Designing a minibinder for the DUF4916 domain-containing protein of Aeromicrobium piscarium

Target sequence: MSPSSSPKWASETVTLLSAADWRWAQDHLPILCVDVLPIATIDGQRHIGLIEREHPEGTMVWCHLGGRVWRGETIAEAIRRHLNETLSGAEVHVPDEPQPQLVMQWFPERRDGLTHSGVDPRKHAVALCFVLPVAPAACVSDGGEGLKFRWFAAGDEKRVPLWRGTDSMIDALAL

Starting binder: MPTNLAAVTDEDLDGYLDEMLSRARGLFDQADRTFNVERSDALMERVDALVEGFKQFAARVEAAR

This is the structural model for those sequences.
């Protein structure tokens, strides 16, 4: 640090929202997210990677990966962060300027007339959706926090409870 | 060294900031990923505490200079 400039701790421009500010943002703004479906070919068959999450009603459902993009974060950085926090040991190539294959919206309540939407009771989200190939042998973690990660062969995801909207995402991406 | 605030350098504070941000960002993302509103709110309160704790410590270091 040069003598003529502020130290990092005093001039850090990356800001975490307080709980109150985050609640305000979720109540008043659309929230940008990245949503990710890992894919792999295992024994000649396409598989989709999903993580188990608790539904607001207390049951367990399977869901895509991802979450919000922080202010000042590139899309690639957000994808890498969410993958690193969810999958340990995975080797995933993320281009520097990835383009989404789908845009979905998530609303606090169901929106009729939309096919590319899901429900998130906490916020209105606009999600950039990505399908990313991963090496299946390297991606065998529980996703952190005790969350389970599992490969589903094509069609097998229809036999388990899916988060409302993950099913729409899989269908829209023709997986 | 934490009891001698005058000895805390800007480099020390940068390190403490990085550690705090790493923990807070993880909790923040956990809060965003859970669909349970009560758990999400609890995680965000922990984020607030980490950020406020660092800000208060840094302010005390500055005051001791």
């Amino acid at each position: 640090m040069s003598p003529s400039s502020s130290p990092k701790w005093a001039s850090e421009t990356v800001t975490l929202l307080s709980a109150a500010d985050w609640r305000w943002a979720q109540d008043h703004l659309p929230i940008l997210c990245v949503d990710v479906l890992p894919i792999a070919t295992i024994d000649g068959q396409r598989h989709i990677g999903l993580i188990e999450r608790e539904h607001p009603e207390g049951t367990m459902v399977w869901c895509h990966l991802g979450g919000r993009v922080w202010r000042g974060e590139t899309i690639a950085e957000a994808i890498r962060r969410h993958l690193n926090e969810t999958l340990s040991g995975a080797e995933v190539h993320v281009p520097d300027e990835p383009q989404p294959q789908l845009v979905m919206q998530w609303f606090p309540e169901r929106r009729d007339g939309l096919t590319h939407s899901g429900v998130d009771p906490r916020k209105h989200a606009v999600a950039l959706c990505f399908v990313l190939p991963v090496a299946p042998a390297a991606c065998v973690s529980d996703g952190g926090e005790g969350l389970k990660f599992r490969w589903f062969a094509a069609g097998d995801e229809k036999r388990v409870p899916l988060w409302r909207g993950t099913d729409s995402m899989i269908d829209a991406l023709a997986l | 060294m934490p009891t001698n605030l005058a000895a805390v350098t800007d480099e020390d504070l940068d390190g403490y900031l990085d550690e705090m941000l790493s923990r807070a960002r993880g909790l923040f993302d956990q809060a965003d990923r859970t669909f349970n509103v009560e758990r999400s709110d609890a995680l965000m309160e922990r984020v607030d505490a980490l950020v406020e704790g660092f800000k208060q410590f840094a302010a005390r270091v500055e005051a001791a200079r």

All structures and binding effects described here are computed predictions, not measurements.

1. Is a binder with alanine in place of Asp14 and Glu62, aspartate in place of Phe35 and tyrosine in place of Met44 predicted to bind worse than the starting design? Yes, it is worse. Neither design has a reliable pose on the target, so contacts cannot explain why. The start remains the running best.

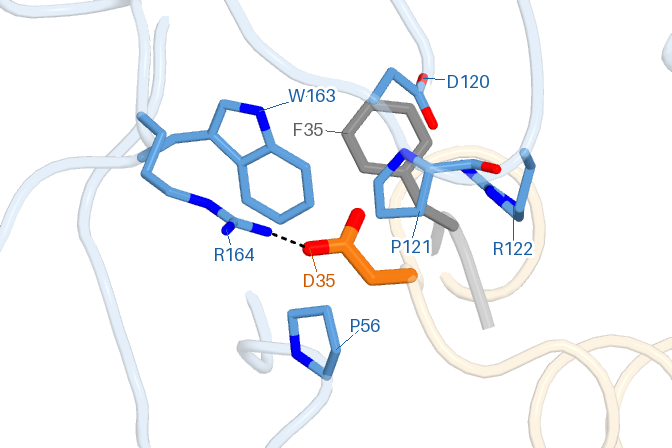
Aspartate (orange) in place of Phe35 (gray) near target Pro56, Arg122 and Trp163 (blue), with the old binder laid onto the new pose. Throughout, dashed lines are the polar contacts of just the one model drawn; a bond that most other predictions lack is treated as absent in the text.

2. True or false: glutamate in place of Asp10 and Asp48, phenylalanine in place of Leu17 and tyrosine in place of Arg25 together change predicted binding very little? False; it deteriorates. These helix substitutions leave the binder's placement uncertain, with no contacts to interpret, and are dropped.

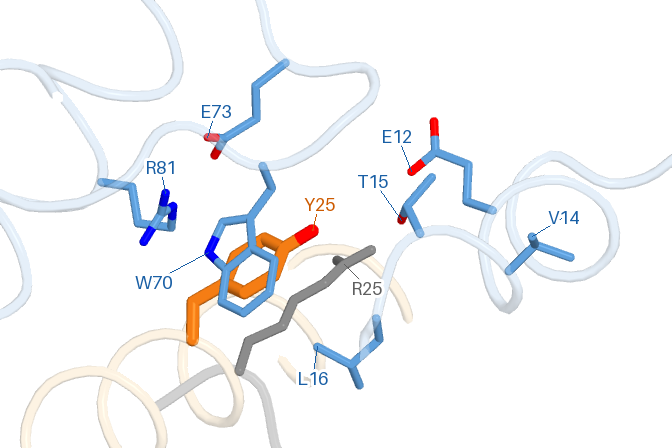
Tyrosine in place of Arg25, with target Leu16, Trp70 and Arg81.

3. Which direction does predicted binding move with glutamine in place of Asp41? It stays about level. The glutamine, in helix 2, only grazes the target's Arg23 and is not kept.

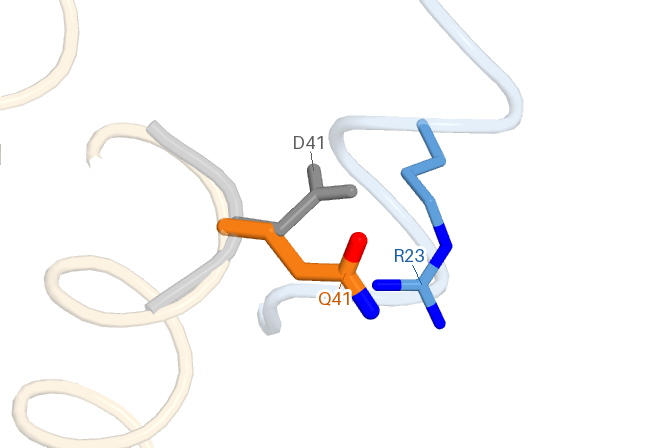
Glutamine in place of Asp41, with target Arg23.

4. If the running best had leucine in place of Phe35, where would predicted binding move? Probably nowhere. From the loop between the helices, leucine rests against target Arg53, Pro56 and Trp163, but these contacts bring no clear advantage. Phenylalanine stays.

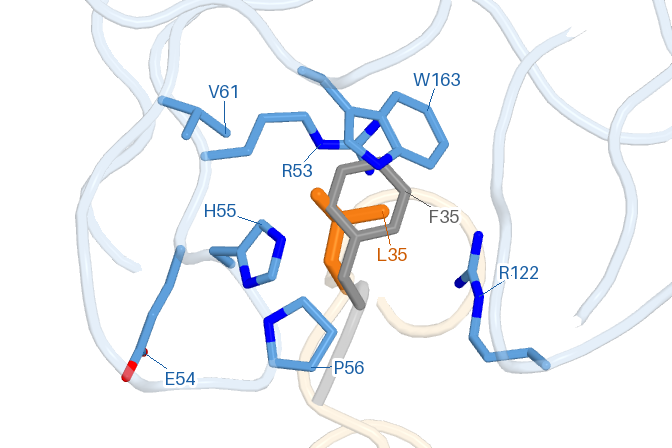
Leucine in place of Phe35, with target Arg53, Pro56 and Trp163.

5. What, in short, is the expected effect of glutamate in place of Phe28? It is expected to enhance binding greatly. The binder now has a credible pose, in which Glu28 of helix 1 lies against target Arg68, forms a salt bridge with it and hydrogen-bonds to target Trp70. A carboxylate can pair with arginine and accept a bond from the indole NH, which probably explains its advantage over a phenyl ring. This becomes the running best.

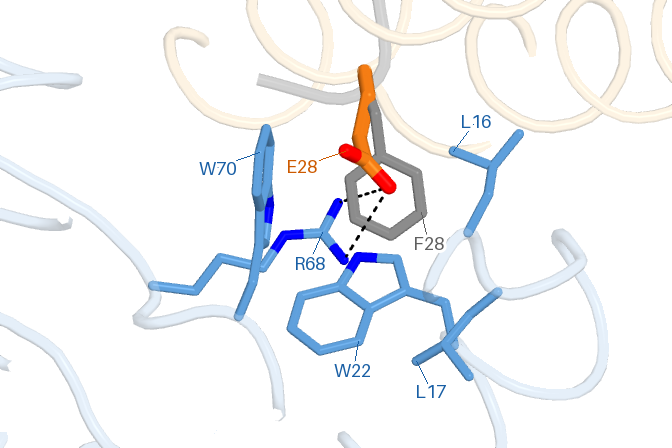
Glutamate in place of Phe28, with target Arg68 and Trp70.

6. Asparagine in place of Asp10, aspartate in place of Leu17, valine in place of Thr34 and leucine in place of Phe35: gain, loss or wash? A large predicted loss, and the pose becomes uncertain. Previously, binder Asp10 and Leu17 held the target's Pro7 to Trp9 stretch, Thr34 hydrogen-bonded to target Glu54, and Phe35 nestled among target residues including Pro56, Cys63 and Trp163. Any of the four could be responsible, and none is kept.

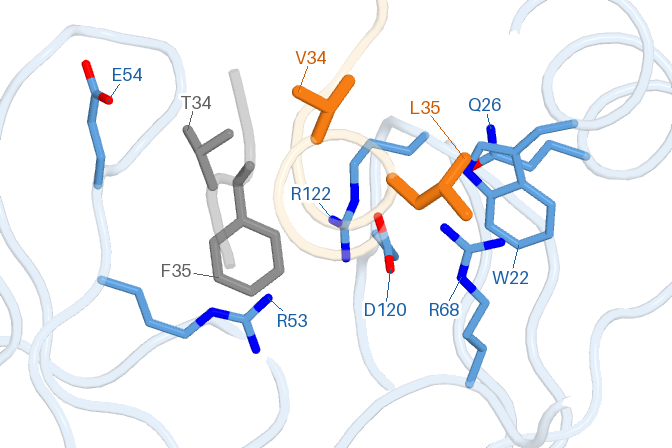
Leucine in place of Phe35 and valine in place of Thr34, laid onto the earlier pose near target Arg53, Glu54 and Arg122.

7. Is the variant with only aspartate in place of Phe35 predicted to bind worse than the running best? Yes, it is worse. Aspartate forms a salt bridge with target Arg53 and still meets Pro56 and Trp163, but loses the ring's contacts with target Cys63, Asp120 and Pro121. The binder loop's hydrogen bonds to target Glu54 also go. A charge pair seems a poor exchange for hydrophobic bulk here, so Phe35 stays.

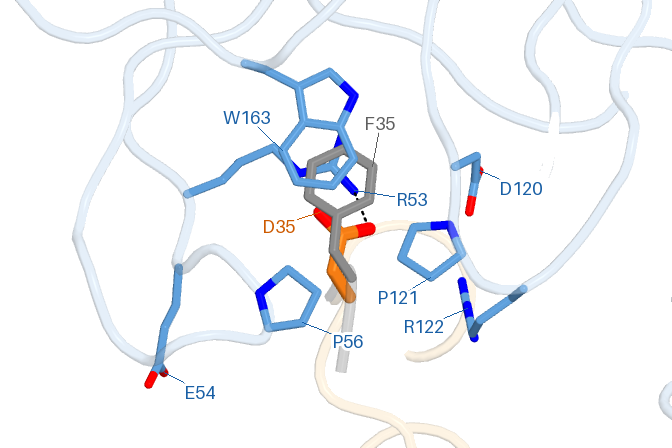
Aspartate in place of Phe35, with target Arg53, Glu54, Pro56 and Trp163.

8. True or false: serine in place of Glu62 changes predicted binding very little? True. Glutamate, near the end of helix 2, leans on target Trp9, which the shorter serine hardly reaches. Binder Glu28 also loses its packing against target Arg68 and its hydrogen bond to Trp70, at no evident cost. The running best is unchanged.

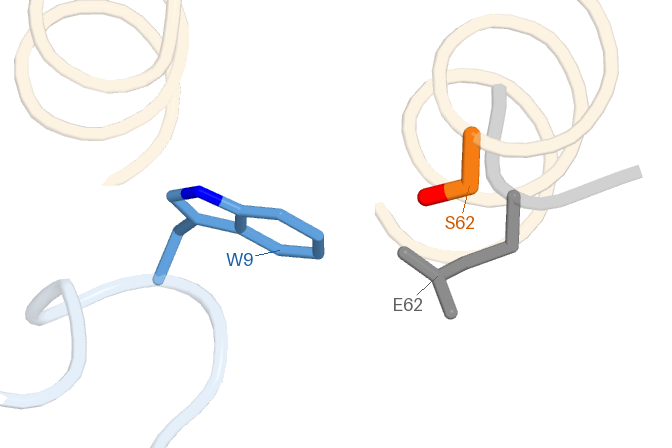
Serine in place of Glu62, with target Trp9.

9. Which direction does predicted binding move with isoleucine in place of Arg25, glutamate in place of Gln30 and Val37, and lysine in place of Glu38? Upward. Where Arg25 met target Thr15, Leu16 and Trp70, Ile25 lies against target Trp70, Arg81 and Glu85. Position 30, previously without a steady partner, bonds through its backbone to target Arg53. Glu37 keeps valine's contact with target Arg122 and adds a salt bridge to Arg23, while position 38 remains unengaged. Added acids plausibly suit this arginine-rich surface, though no substitution can be credited alone. All four carry forward.

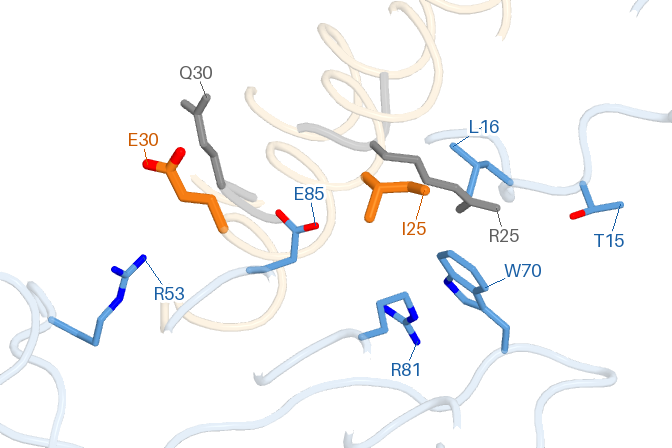
Isoleucine in place of Arg25 and glutamate in place of Gln30, with target Arg53, Trp70, Arg81 and Glu85.

10. If the running best acquired glutamate in place of Asp32 and leucine in place of Val51, where would predicted binding move? Sharply downward. Glu32 still sits against target Gly67 and Arg68 but lacks aspartate's salt bridge to Arg68, and position 51 trades target Val14 for Leu16. Binder Glu37 loses target Arg23 and Arg122, and binder Met44 loses target Trp22. Each new side chain is one carbon larger, and either may upset a close fit. Both are dropped.

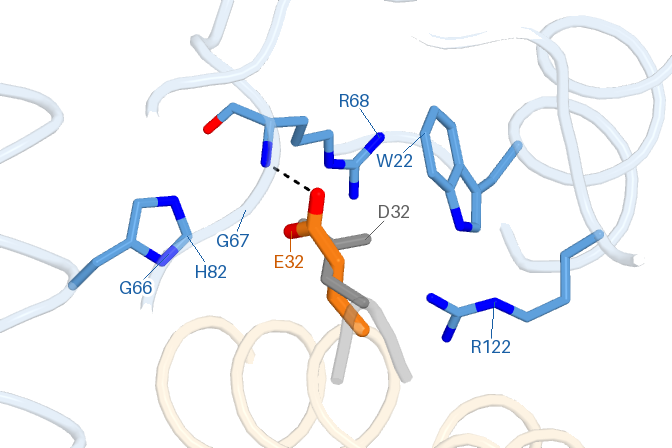
Glutamate in place of Asp32, with target Gly67, Arg68 and Arg122.

11. Briefly, what is the expected effect of leucine in place of Asp29 and isoleucine in place of Arg33? They are expected to diminish binding severely, and no reliable pose remains. Asp29 had hydrogen-bonded to target His82, while Arg33 lay against target Ile51 and bonded to Thr86. Hydrocarbon side chains cannot make such bonds, which may explain the loss. The pair is discarded.

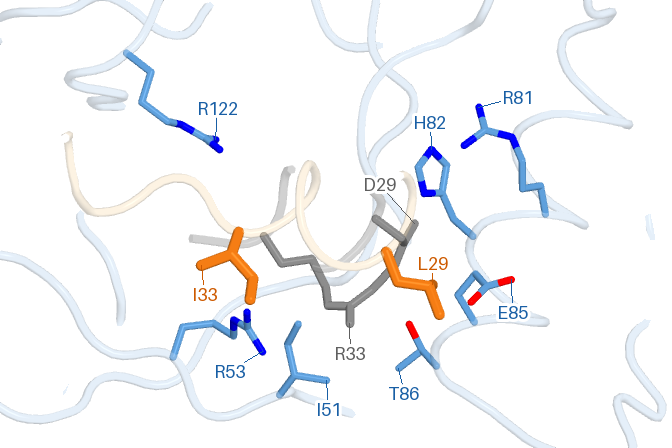
Isoleucine in place of Arg33 and leucine in place of Asp29, laid onto the earlier pose near target Ile51, His82 and Thr86.

12. Glutamate in place of Leu17, tyrosine in place of Arg33, alanine in place of Ser40 and phenylalanine in place of Ala58: gain, loss or wash? A predicted loss. Tyr33 adds contacts with target Leu65 and Gly66, Glu17 adds bonds to the target backbone at Lys8 and Trp9, and position 40 still only skims target Arg122. However, binder positions 10, 13 and 58 all lose target Trp9, although binder Lys55 gains it. Disturbing that tryptophan's surroundings may outweigh the additions. The running best stands.

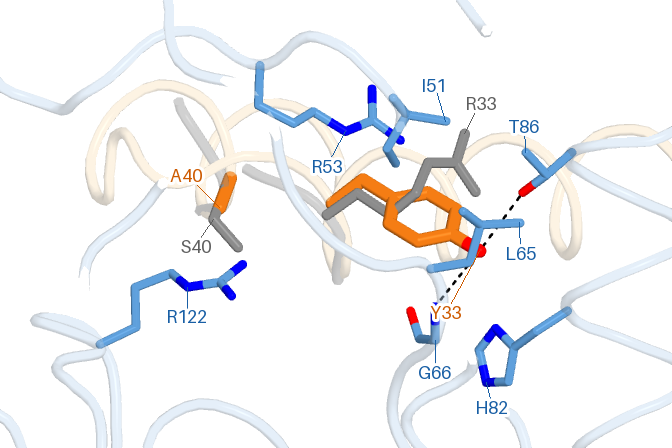
Tyrosine in place of Arg33 and alanine in place of Ser40, with target Ile51, Leu65, Gly66 and Arg122.

13. Is the variant with asparagine in place of Asp29 and lysine in place of Arg39 predicted to bind worse than the running best? No, it is better. Position 29 shifts its hydrogen bond from target His82 to Arg81, and Lys39 preserves the salt bridge to target Glu54. Binder Arg33 exchanges its bond to target Thr86 for a salt bridge with Glu85, and binder Asn36 bonds to the backbone of target Pro56. A neutral but polar amide may suit the acidic Glu85's neighbourhood, though the substitutions are not tested separately. Both carry forward.

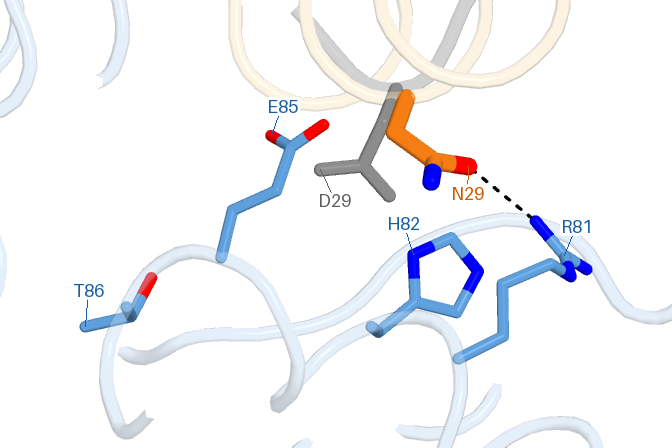
Asparagine in place of Asp29, with target Arg81, His82 and Glu85.

14. True or false: arginine in place of Asp14 and aspartate in place of Phe35 change predicted binding very little? False; it deteriorates greatly. Arg14 gains a salt bridge to target Glu12 but gives up aspartate's bonds to the target backbone at Lys8 and Trp9. Asp35 pairs with target Arg53 and Arg122 but loses Cys63. As in trial 7, new salt bridges apparently fail to replace the ring, and Arg14 may add to the damage. Neither is kept.

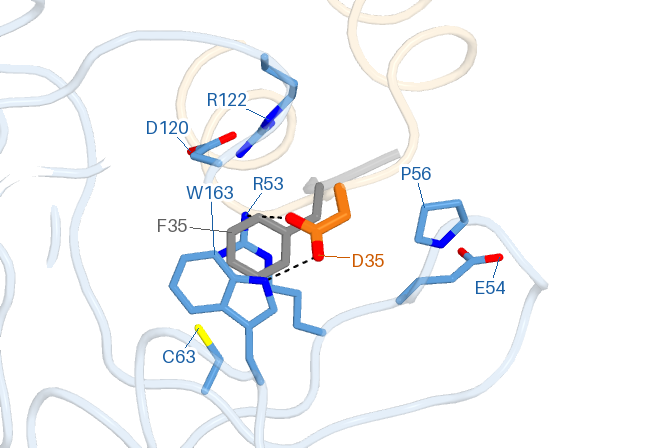
Aspartate in place of Phe35, with target Arg53, Cys63, Arg122 and Trp163.

15. Which direction does predicted binding move with leucine in place of Asp10 and lysine in place of Arg33? Downward. Leu10 still touches target Trp9 but loses the hydrogen bond to it and the contact with Pro7. Lys33 stays against target Ile51 without arginine's salt bridge to Glu85. Either missing polar link could account for the decline, and both substitutions are dropped.

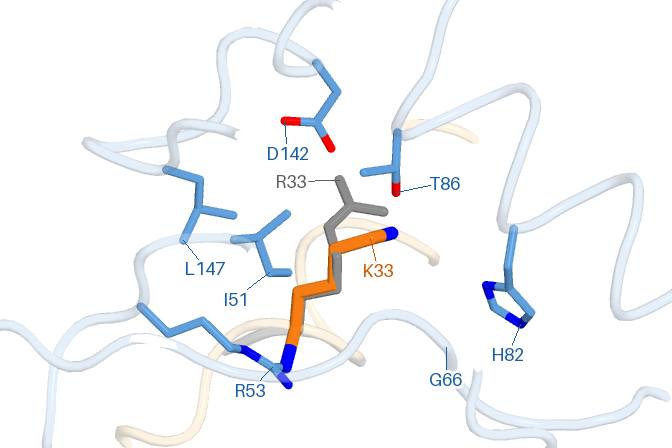
Lysine in place of Arg33, with target Ile51 and Arg53.

16. If the running best had leucine in place of Ala24, tyrosine in place of Glu28, asparagine in place of Glu45 and threonine in place of Asp48, where would predicted binding move? Far downward, with a shift in pose. Tyr28 still contacts target Arg68 and Trp70 but cannot form the salt bridge. Thr48 loses aspartate's bond to the backbone of target Ala19, although Asn45 picks one up, and Leu24 finds no steady partner. Given trial 5, losing Glu28 is a likely contributor. The variant is set aside.

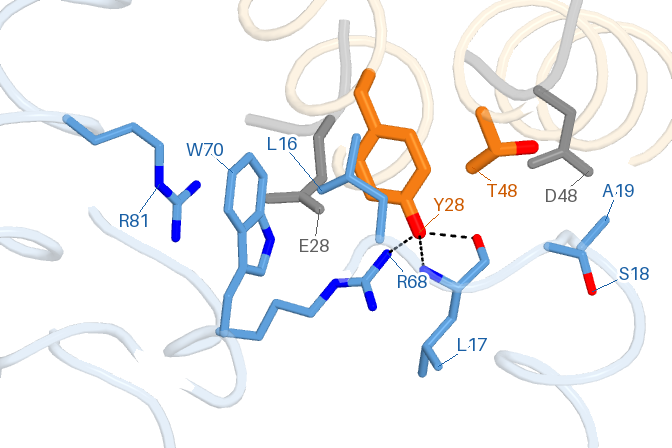
Tyrosine in place of Glu28 and threonine in place of Asp48, with target Ser18, Ala19, Arg68 and Trp70.

The best design overall, from trial 13, combines the substitutions of trials 5, 9 and 13. It has a confidently modelled interface and is predicted to bind far better than the start.

Final binder: MPTNLAAVTDEDLDGYLDEMLSRAIGLENEADRTFNEKKSDALMERVDALVEGFKQFAARVEAAR

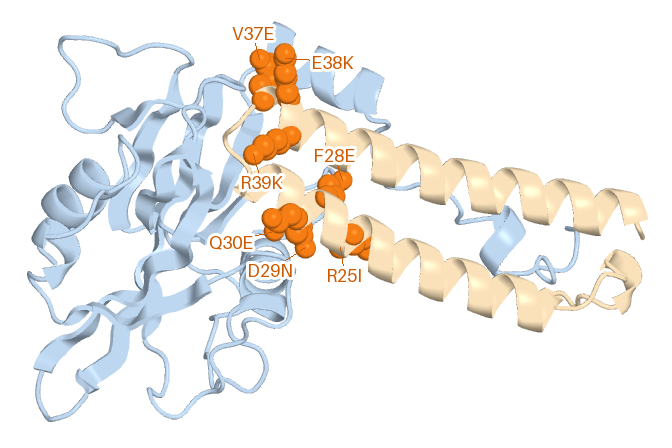
The final complex, with the target pale blue, the binder pale orange and side chains that differ from the start as orange spheres.

The predictions favor a binder that meets this target's arginines with well-placed acids. Binder Glu28, facing target Arg68 and Trp70, has the clearest support. Binder Asp32 also pairs with target Arg68, Glu30 with target Arg53, and Glu37 and Asp41 with target Arg23. Position 35 instead favors a hydrophobic side chain, here phenylalanine, against target Pro56, Cys63 and Trp163.

Support for the other positions comes from combined substitutions and modelled contacts. These favor a neutral amide at binder position 29, arginine at 33 for target Glu85, and a positive charge at 39 for target Glu54. Binder Asp10, Asp14 and Asp48 supply hydrogen bonds, while its nonpolar Leu13, Leu17, Phe54 and Ala58 surround target Trp9.

The predictions disfavor aspartate at binder position 35 and aromatic rings at 28. They also go against enlarging 32 and 51 together, making both 29 and 33 hydrophobic, and combinations that strip hydrogen bonds from target Lys8 and Trp9.